Engineer: This site on the HicB-like antitoxin mixes exposed strands and greasy side chains with scattered acidic groups. How does a nanobody cover the nonpolar parts while satisfying the polar ones?

The target is MFIPAALHKDEHSAYGVTIPDLPGCFSCGDTVEEAVANARSAAYMHIDGMIEDGGFKNLAVSSIADLSQEPDYHGATWVMIEIDPAKISRQQIRFNVSWPQYLLDRVDEYTSANHETRSGFLAKAALLTMNQA

The starting nanobody is QVQLVESGGGLVQAGGSLRLSCAASGITDDIRASGWYRQAPGKERELVAGINVKRGSTYYADSVKGRFTISRDNAKNTVYLQMNSLKPEDTAVYYCAATVLGGGNAFYWGQGTQVTVSS

Predicted complex (target, then binder):
Amino acid sequence: MFIPAALHKDEHSAYGVTIPDLPGCFSCGDTVEEAVANARSAAYMHIDGMIEDGGFKNLAVSSIADLSQEPDYHGATWVMIEIDPAKISRQQIRFNVSWPQYLLDRVDEYTSANHETRSGFLAKAALLTMNQA
Amino acid sequence: QVQLVESGGGLVQAGGSLRLSCAASGITDDIRASGWYRQAPGKERELVAGINVKRGSTYYADSVKGRFTISRDNAKNTVYLQMNSLKPEDTAVYYCAATVLGGGNAFYWGQGTQVTVSS
């Protein structure tokens, strides 16, 4: 998924990135590339902290058209940052599944060929199914 | 405008502890968040820990979670990084950073303080 980020630099500051949909999330860099790369990492760290505090439900995505009218973002350059939903929660929960052997064999053949795990395959498939609904 | 000055770096043996301080001066009432970055030789600068000023919420990189603690003294406009169980991999220049709300969304960091962890 992609979320909007406000890139800004004053004459005497580093490049800064703020993520409006994650209040208080920021990053810096001496180059645009550094600041944007750090923003992606900061977003994951920020979401992890919100989950641990119990305040995170869903990531809302605001429109740049609306955000650009806010005084706090005056003079910002807007970039879109890709967030992988599968990486949002890092708490690992174990659970058991019971499948027909033929299905497991097909999954193992696929995951082996693609250098994936069963767990990674299931998480990806679940996200794809939920996003199609 | 905000000015940030780091202190507390130095040489320490593996397993040891250091406490970094970041004093902020200037127009500090608009600071929304503070954090610590680090840059090891030949590597990119990475975010290590952050703190939201109003909520006090903290967040950490996986490589330091459980060992480092960020905190803020609002009365002194000072952000701290307590670093425990230090490893040679923690050797880097550590930079304090802050973001300011309103009127420009400016971001600042200091000149950095060296932390060297010997094995």
């Amino acid at each position: 998924m992609f979320i909007p980020a406000a890139l800004h630099k004053d004459e005497h500051s580093a490049y800064g990135v703020t993520i409006p949909d994650l209040p208080g999330c920021f990053s810096c860099g001496d180059t645009v590339e550094e600041a944007v790369a750090n923003a992606r990492s900061a977003a994951y760290m920020h979401i992890d902290g919100m989950i641990e505090d119990g305040g995170f439900k869903n990531l809302a995505v605001s429109s740049i058209a609306d955000l650009s009218q806010e005084p706090d973002y005056h003079g910002a350059t807007w970039v879109m940052i890709e967030i992988d939903p599968a990486k949002i929660s890092r708490q690992q929960i174990r659970f058991n599944v019971s499948w027909p052997q033929y299905l497991l064999d097909r999954v193992d053949e696929y995951t082996s060929a693609n250098h994936e795990t069963r767990s990674g395959f299931l998480a990806k498939a679940a996200l794809l199914t939920m996003n199609q609904a | 405008q905000v000015q940030l000055v780091e202190s507390g770096g130095g040489l320490v043996q593996a397993g040891g502890s250091l406490r970094l301080s970041c004093a902020a001066s200037g127009i500090t009432d608009d600071i929304r968040a503070s954090g610590w970055y680090r840059q090891a030789p030949g590597k990119e600068r990475e975010l290590v820990a952050g703190i939201n000023v109003k909520r006090g919420s903290t967040y950490y990189a996986d490589s330091v979670k459980g060992r480092f603690t960020i905190s803020r003294d609002n009365a002194k406009n000072t952000v701290y990084l307590q670093m425990n169980s230090l490893k040679p991999e923690d050797t880097a220049v550590y930079y304090c950073a802050a973001t300011v709300l309103g009127g420009g969304n400016a971001f600042y960091w200091g000149q950095g303080t060296q932390v060297t962890v010997s094995s």

Analyst: Its CDR3 lies against the target's strands around F26, while its framework meets the helix bearing M45 and H46. Numbering is sequential along each chain, with no antibody scheme. All structures and effects on binding here are computed, not measured.

Engineer: Take the binder mutations S34Q and Y59M. S34 in CDR1 grazes target F26, and Y59 in CDR2 rests on target M45 and H46.

Analyst: The pair is predicted to be harmful, and the mutant has no reliable pose. Losing a flat ring against the helix may matter, but so may the longer glutamine.

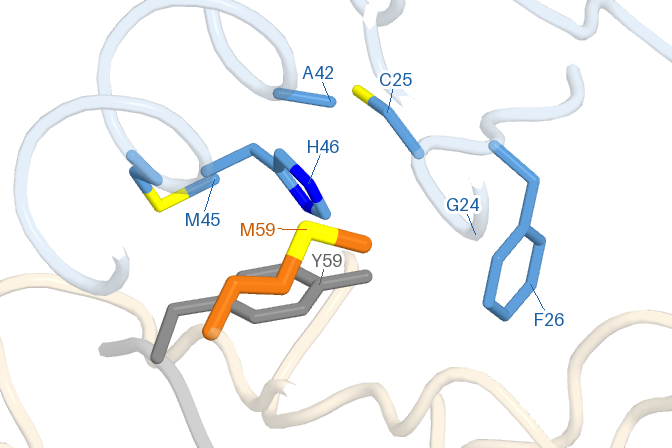
Y59M near target F26, M45 and H46, with the old side chain gray, the new one orange and target residues blue. Only one of the repeated predictions is pictured each time, with dashes for its possible hydrogen bonds; the description keeps to bonds found in a majority of the models.

Engineer: What about G104D with A106S in CDR3? G104's backbone hydrogen-bonds to target H8, and A106 brushes target D10.

Analyst: These are predicted to be harmful too, leaving the pose uncertain. Aspartate may restrict the loop or repel nearby acids, though its effect isn't isolated.

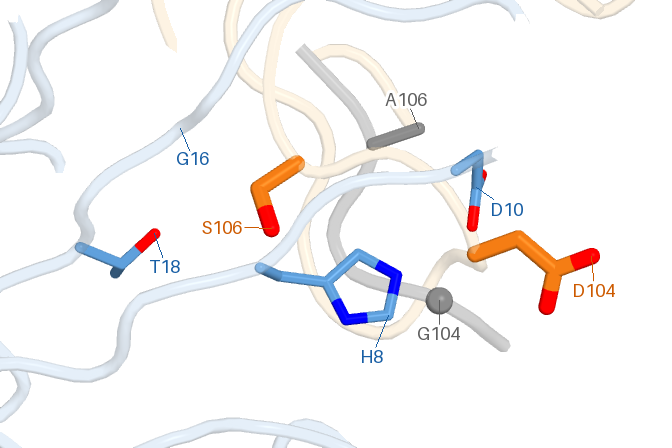
G104D and A106S, laid onto the earlier pose, near target H8, D10, G16 and T18.

Engineer: And F107W? This CDR3 ring covers target G16, V17, T18, F26, S27 and C28.

Analyst: It is predicted to be helpful and becomes the parent sequence. Tryptophan packs on target G16, F26 and C28, and its backbone pairs with that of A14. Binder N52 and Y59 gain contacts while T99 leaves target F26, suggesting the whole interface resettles.

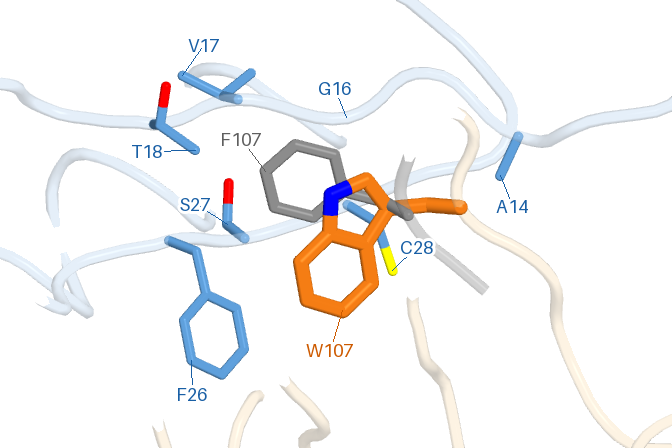
F107W among target A14, G16, T18, F26 and C28.

Engineer: Now T99E with W107F, both in CDR3. T99 has no steady partner, and W107 sits as you describe.

Analyst: Predicted to be helpful, this mutant is the new parent sequence. E99 hydrogen-bonds to target T18 and packs on F26, while binder F107 keeps the backbone bond to target A14. Only T99E now differs from the start, so it earns that overall gain, probably by combining reach with a polar tip.

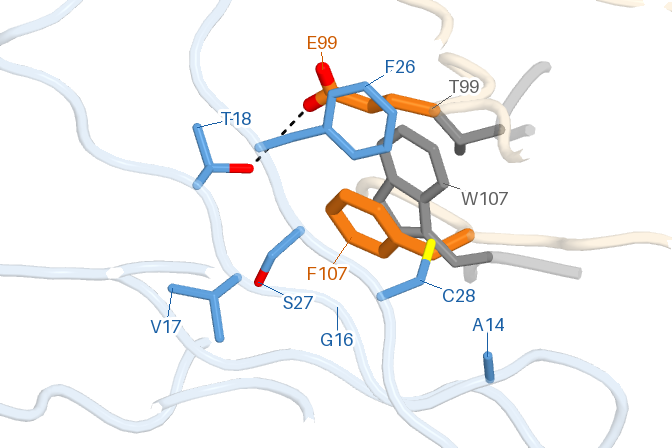
T99E and W107F beside target A14, G16, T18 and F26.

Engineer: N52 in CDR2 hydrogen-bonds to the backbone of target P23 and lies against G24. What does N52T do?

Analyst: It is predicted to be very harmful, with no dependable pose. The shorter, branched threonine probably cannot reach the backbone as the amide does.

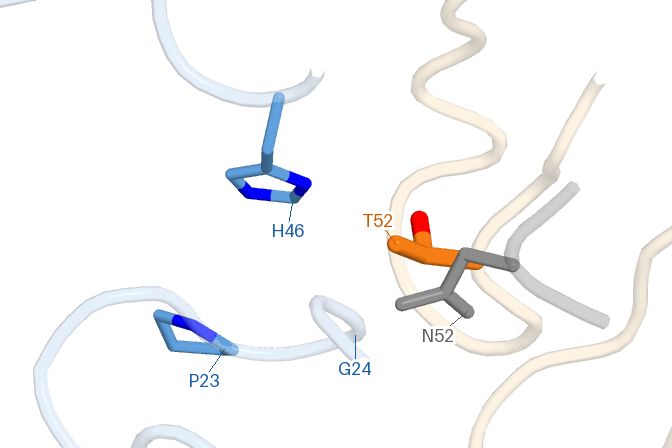
N52T near target P23, G24 and H46.

Engineer: Consider R32E with E99D. R32 in CDR1 just reaches target D72, and E99 engages target T18 and F26.

Analyst: Together they are predicted to be strongly harmful. E32 has no steady contact, and D99 keeps target F26 but lacks the bond to T18. Aspartate may be too short, and the charge reversal near target D72 may add to the cost.

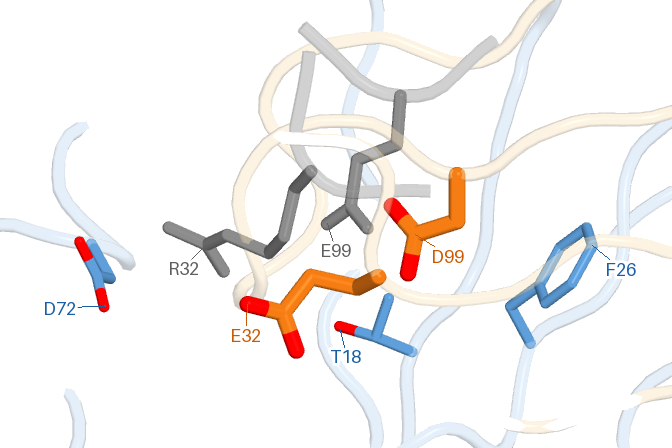
R32E and E99D with target T18, F26 and D72.

Engineer: How about A97V? This CDR3 alanine touches target F26 and C28.

Analyst: The mutation is predicted to be severely harmful. Valine touches the same residues, but binder W109 loses its packing on target D30 and E34. The added bulk seems to disturb the neighbouring fit.

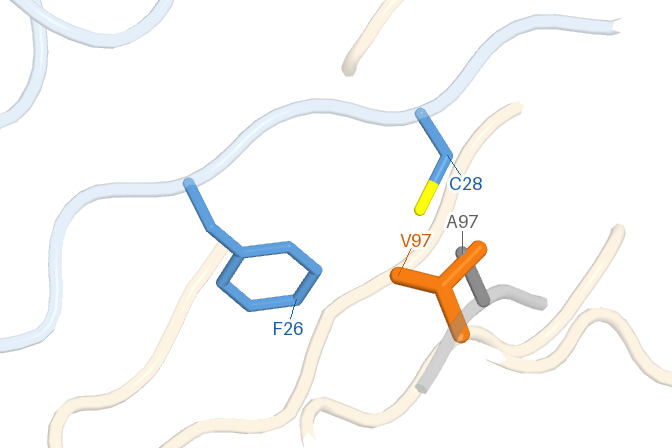
A97V against target F26 and C28.

Engineer: Suppose we combine R32F and Y59F. R32 skims target D72, and Y59 packs against target M45 and H46.

Analyst: That is predicted to be very harmful, and no convincing pose emerges. The mutant gives up both a positive charge and a hydroxyl, and either could matter.

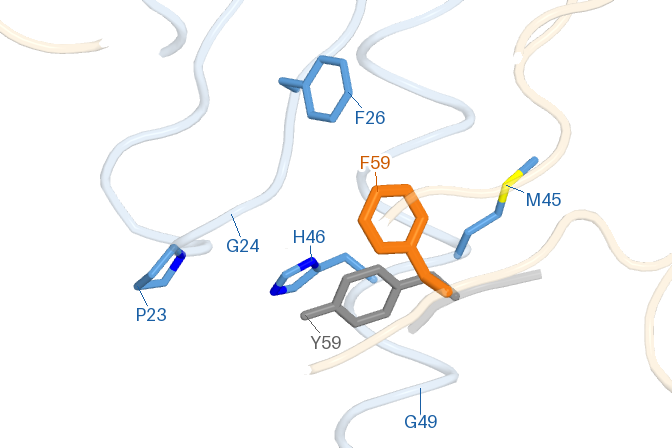
Y59F near target P23, F26, M45 and H46.

Engineer: G35 in CDR1 lies at the edge of target F26. What happens with G35L?

Analyst: Leucine is predicted to be highly harmful, with the placement uncertain. There is probably no room for it, either against the target or within the nanobody.

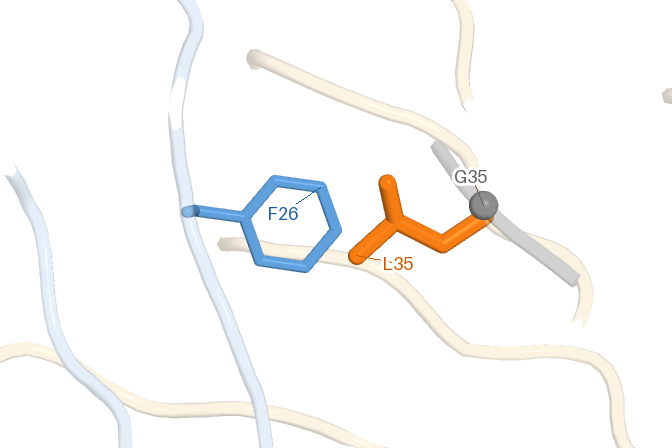
G35L, laid onto the earlier pose, beside target F26.

Engineer: Take S34N with A106S. S34 lightly touches target F26, and A106 grazes target D10 and S13.

Analyst: The combination is predicted to be helpful, and both mutations enter the parent sequence. N34 still only brushes target F26, while S106 packs on target D10. Binder G104 and N105 gain backbone hydrogen bonds to target P71 and D72, although binder A97 and F107 leave target C28. CDR3 may be better seated, but neither mutation can take sole credit.

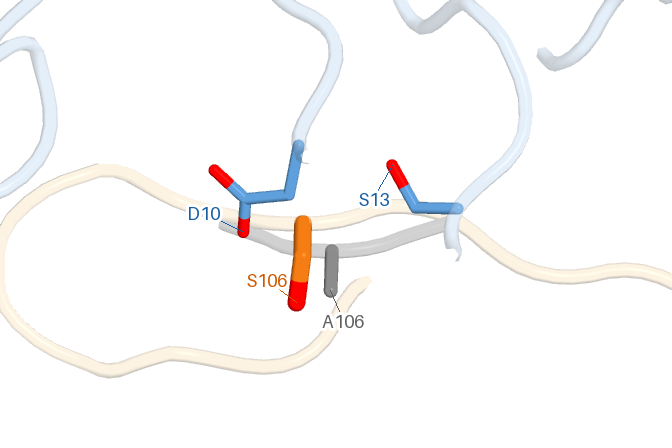
A106S beside target D10 and S13.

Engineer: And S57T with N105L? S57 in CDR2 has no steady contact, while N105 bonds through its backbone to target H8 and D72 and also packs on D72.

Analyst: They are predicted to be harmless, with no clear gain, so the parent sequence stays. T57 remains unengaged. L105 keeps both backbone bonds, which may explain the tolerance, and packs on target H8 and T18. Binder L101 and G103 gain contacts with target D72, perhaps offsetting the lost bonds of binder R32 and G104.

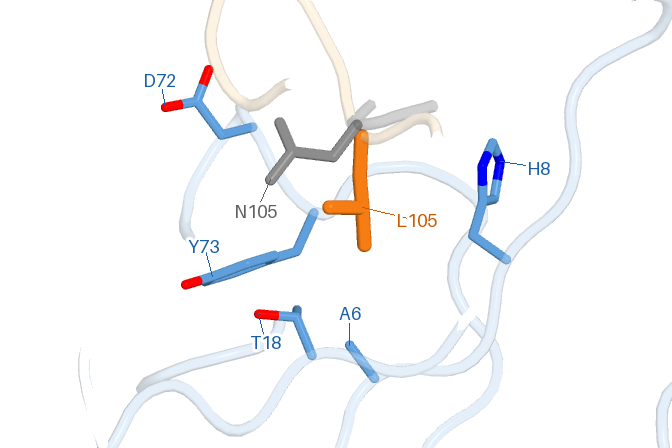
N105L among target H8, T18, D72 and Y73.

Engineer: What of E99L with L101G in CDR3? E99 hydrogen-bonds to target T18 and packs on T18 and F26, and L101 barely reaches target D72.

Analyst: This mutant is predicted to be harmful. L99 keeps the packing but cannot make the hydrogen bond, G101 has no steady contact, and binder N105 loses its bond to target H8. The missing polar tip or a looser loop could be responsible.

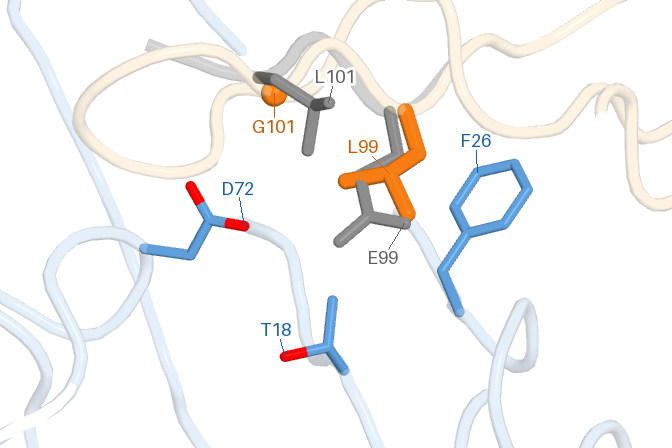
E99L and L101G with target T18, F26 and D72.

Engineer: How does N52T fare in this parent sequence, where N52 still meets target P23 and G24?

Analyst: Again it is predicted to be very harmful, without a reliable pose. Seeing this in both backgrounds strengthens the case for the amide.

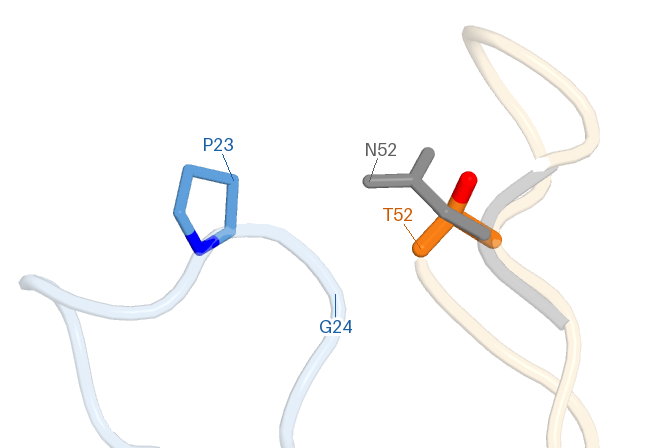
N52T, laid onto the earlier pose, near target P23 and G24.

Engineer: Consider G103S with F107W. G103 in CDR3 skims target P71 and H74, while F107 pairs with the backbone of target A14 and covers G16, V17 and F26.

Analyst: They are predicted to be strongly harmful, and the pose is unresolved. Tryptophan is favored in the starting background, so size alone is a poor explanation. Serine may constrain the loop, or the larger ring may not suit a loop containing E99.

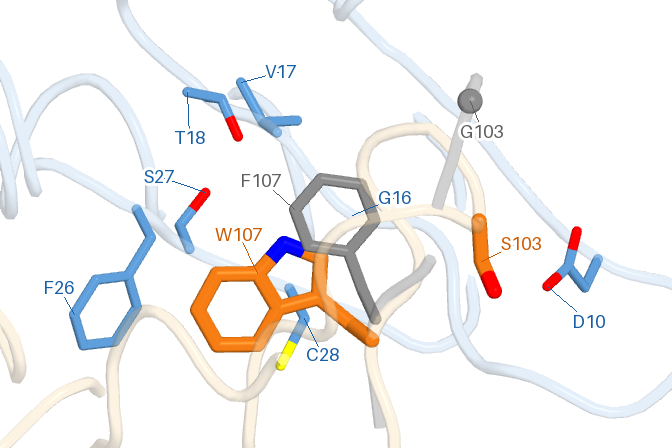
G103S and F107W near target D10, G16, T18 and F26.

Engineer: And Y59Q with E99K? Y59 packs on target M45 and H46 and hydrogen-bonds to H46, while E99 holds target T18 and F26.

Analyst: The pair is predicted to be severely harmful, with no trustworthy pose. It removes a ring and reverses a charge at once, so the causes can't be separated.

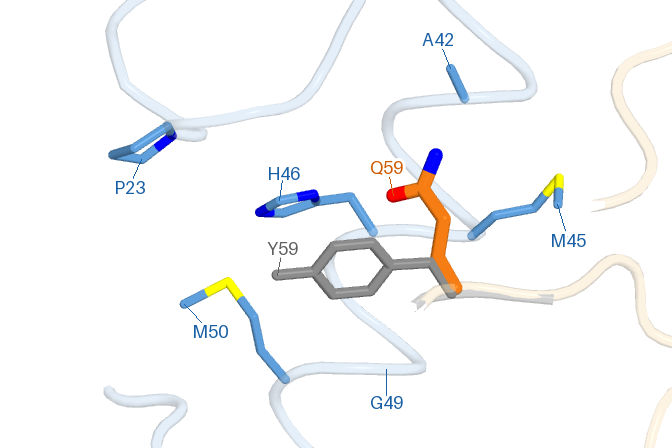
Y59Q near target A42, M45, H46 and M50.

Engineer: Which design comes out best overall?

Analyst: The one carrying S34N, T99E and A106S. It has a confident modelled interface and is predicted to bind far better than the start.

Its sequence is QVQLVESGGGLVQAGGSLRLSCAASGITDDIRANGWYRQAPGKERELVAGINVKRGSTYYADSVKGRFTISRDNAKNTVYLQMNSLKPEDTAVYYCAAEVLGGGNSFYWGQGTQVTVSS

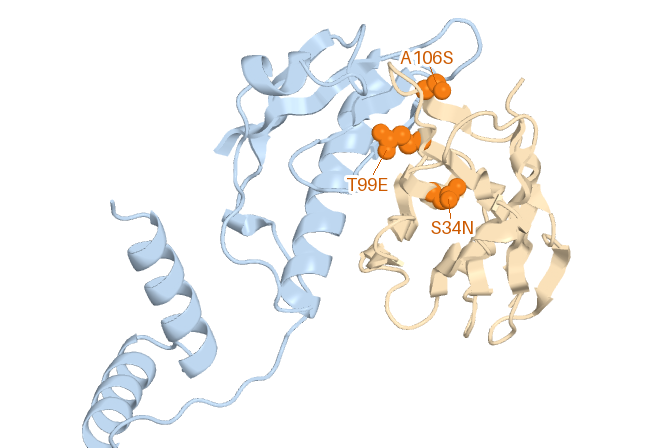
The final complex, with the target pale blue, the binder pale orange and the side chains that differ from the start as orange spheres.

Engineer: So what does this target want from a binder?

Analyst: The predictions favor a close fit around target F26, with small binder residues at G35 and A97, an aromatic ring at 107, and glutamate at 99 reaching target T18. In CDR2 they favor N52 against the backbone of target P23 and, less certainly, Y59 on target M45 and H46. N34 and S106 are favored as a pair, alongside CDR3 backbone bonds to target H8, A14, P71 and D72.

Binder Y37, L47 and W109 add packing, and binder R32, R45 and K65 form salt bridges with target acids, though of these only R32 is ever varied.

The predictions argue against bulk at binder positions 35 and 97 and against threonine at 52. Replacing binder R32, Y59, E99, G103 or G104 also looks risky, but that evidence comes only from paired mutations.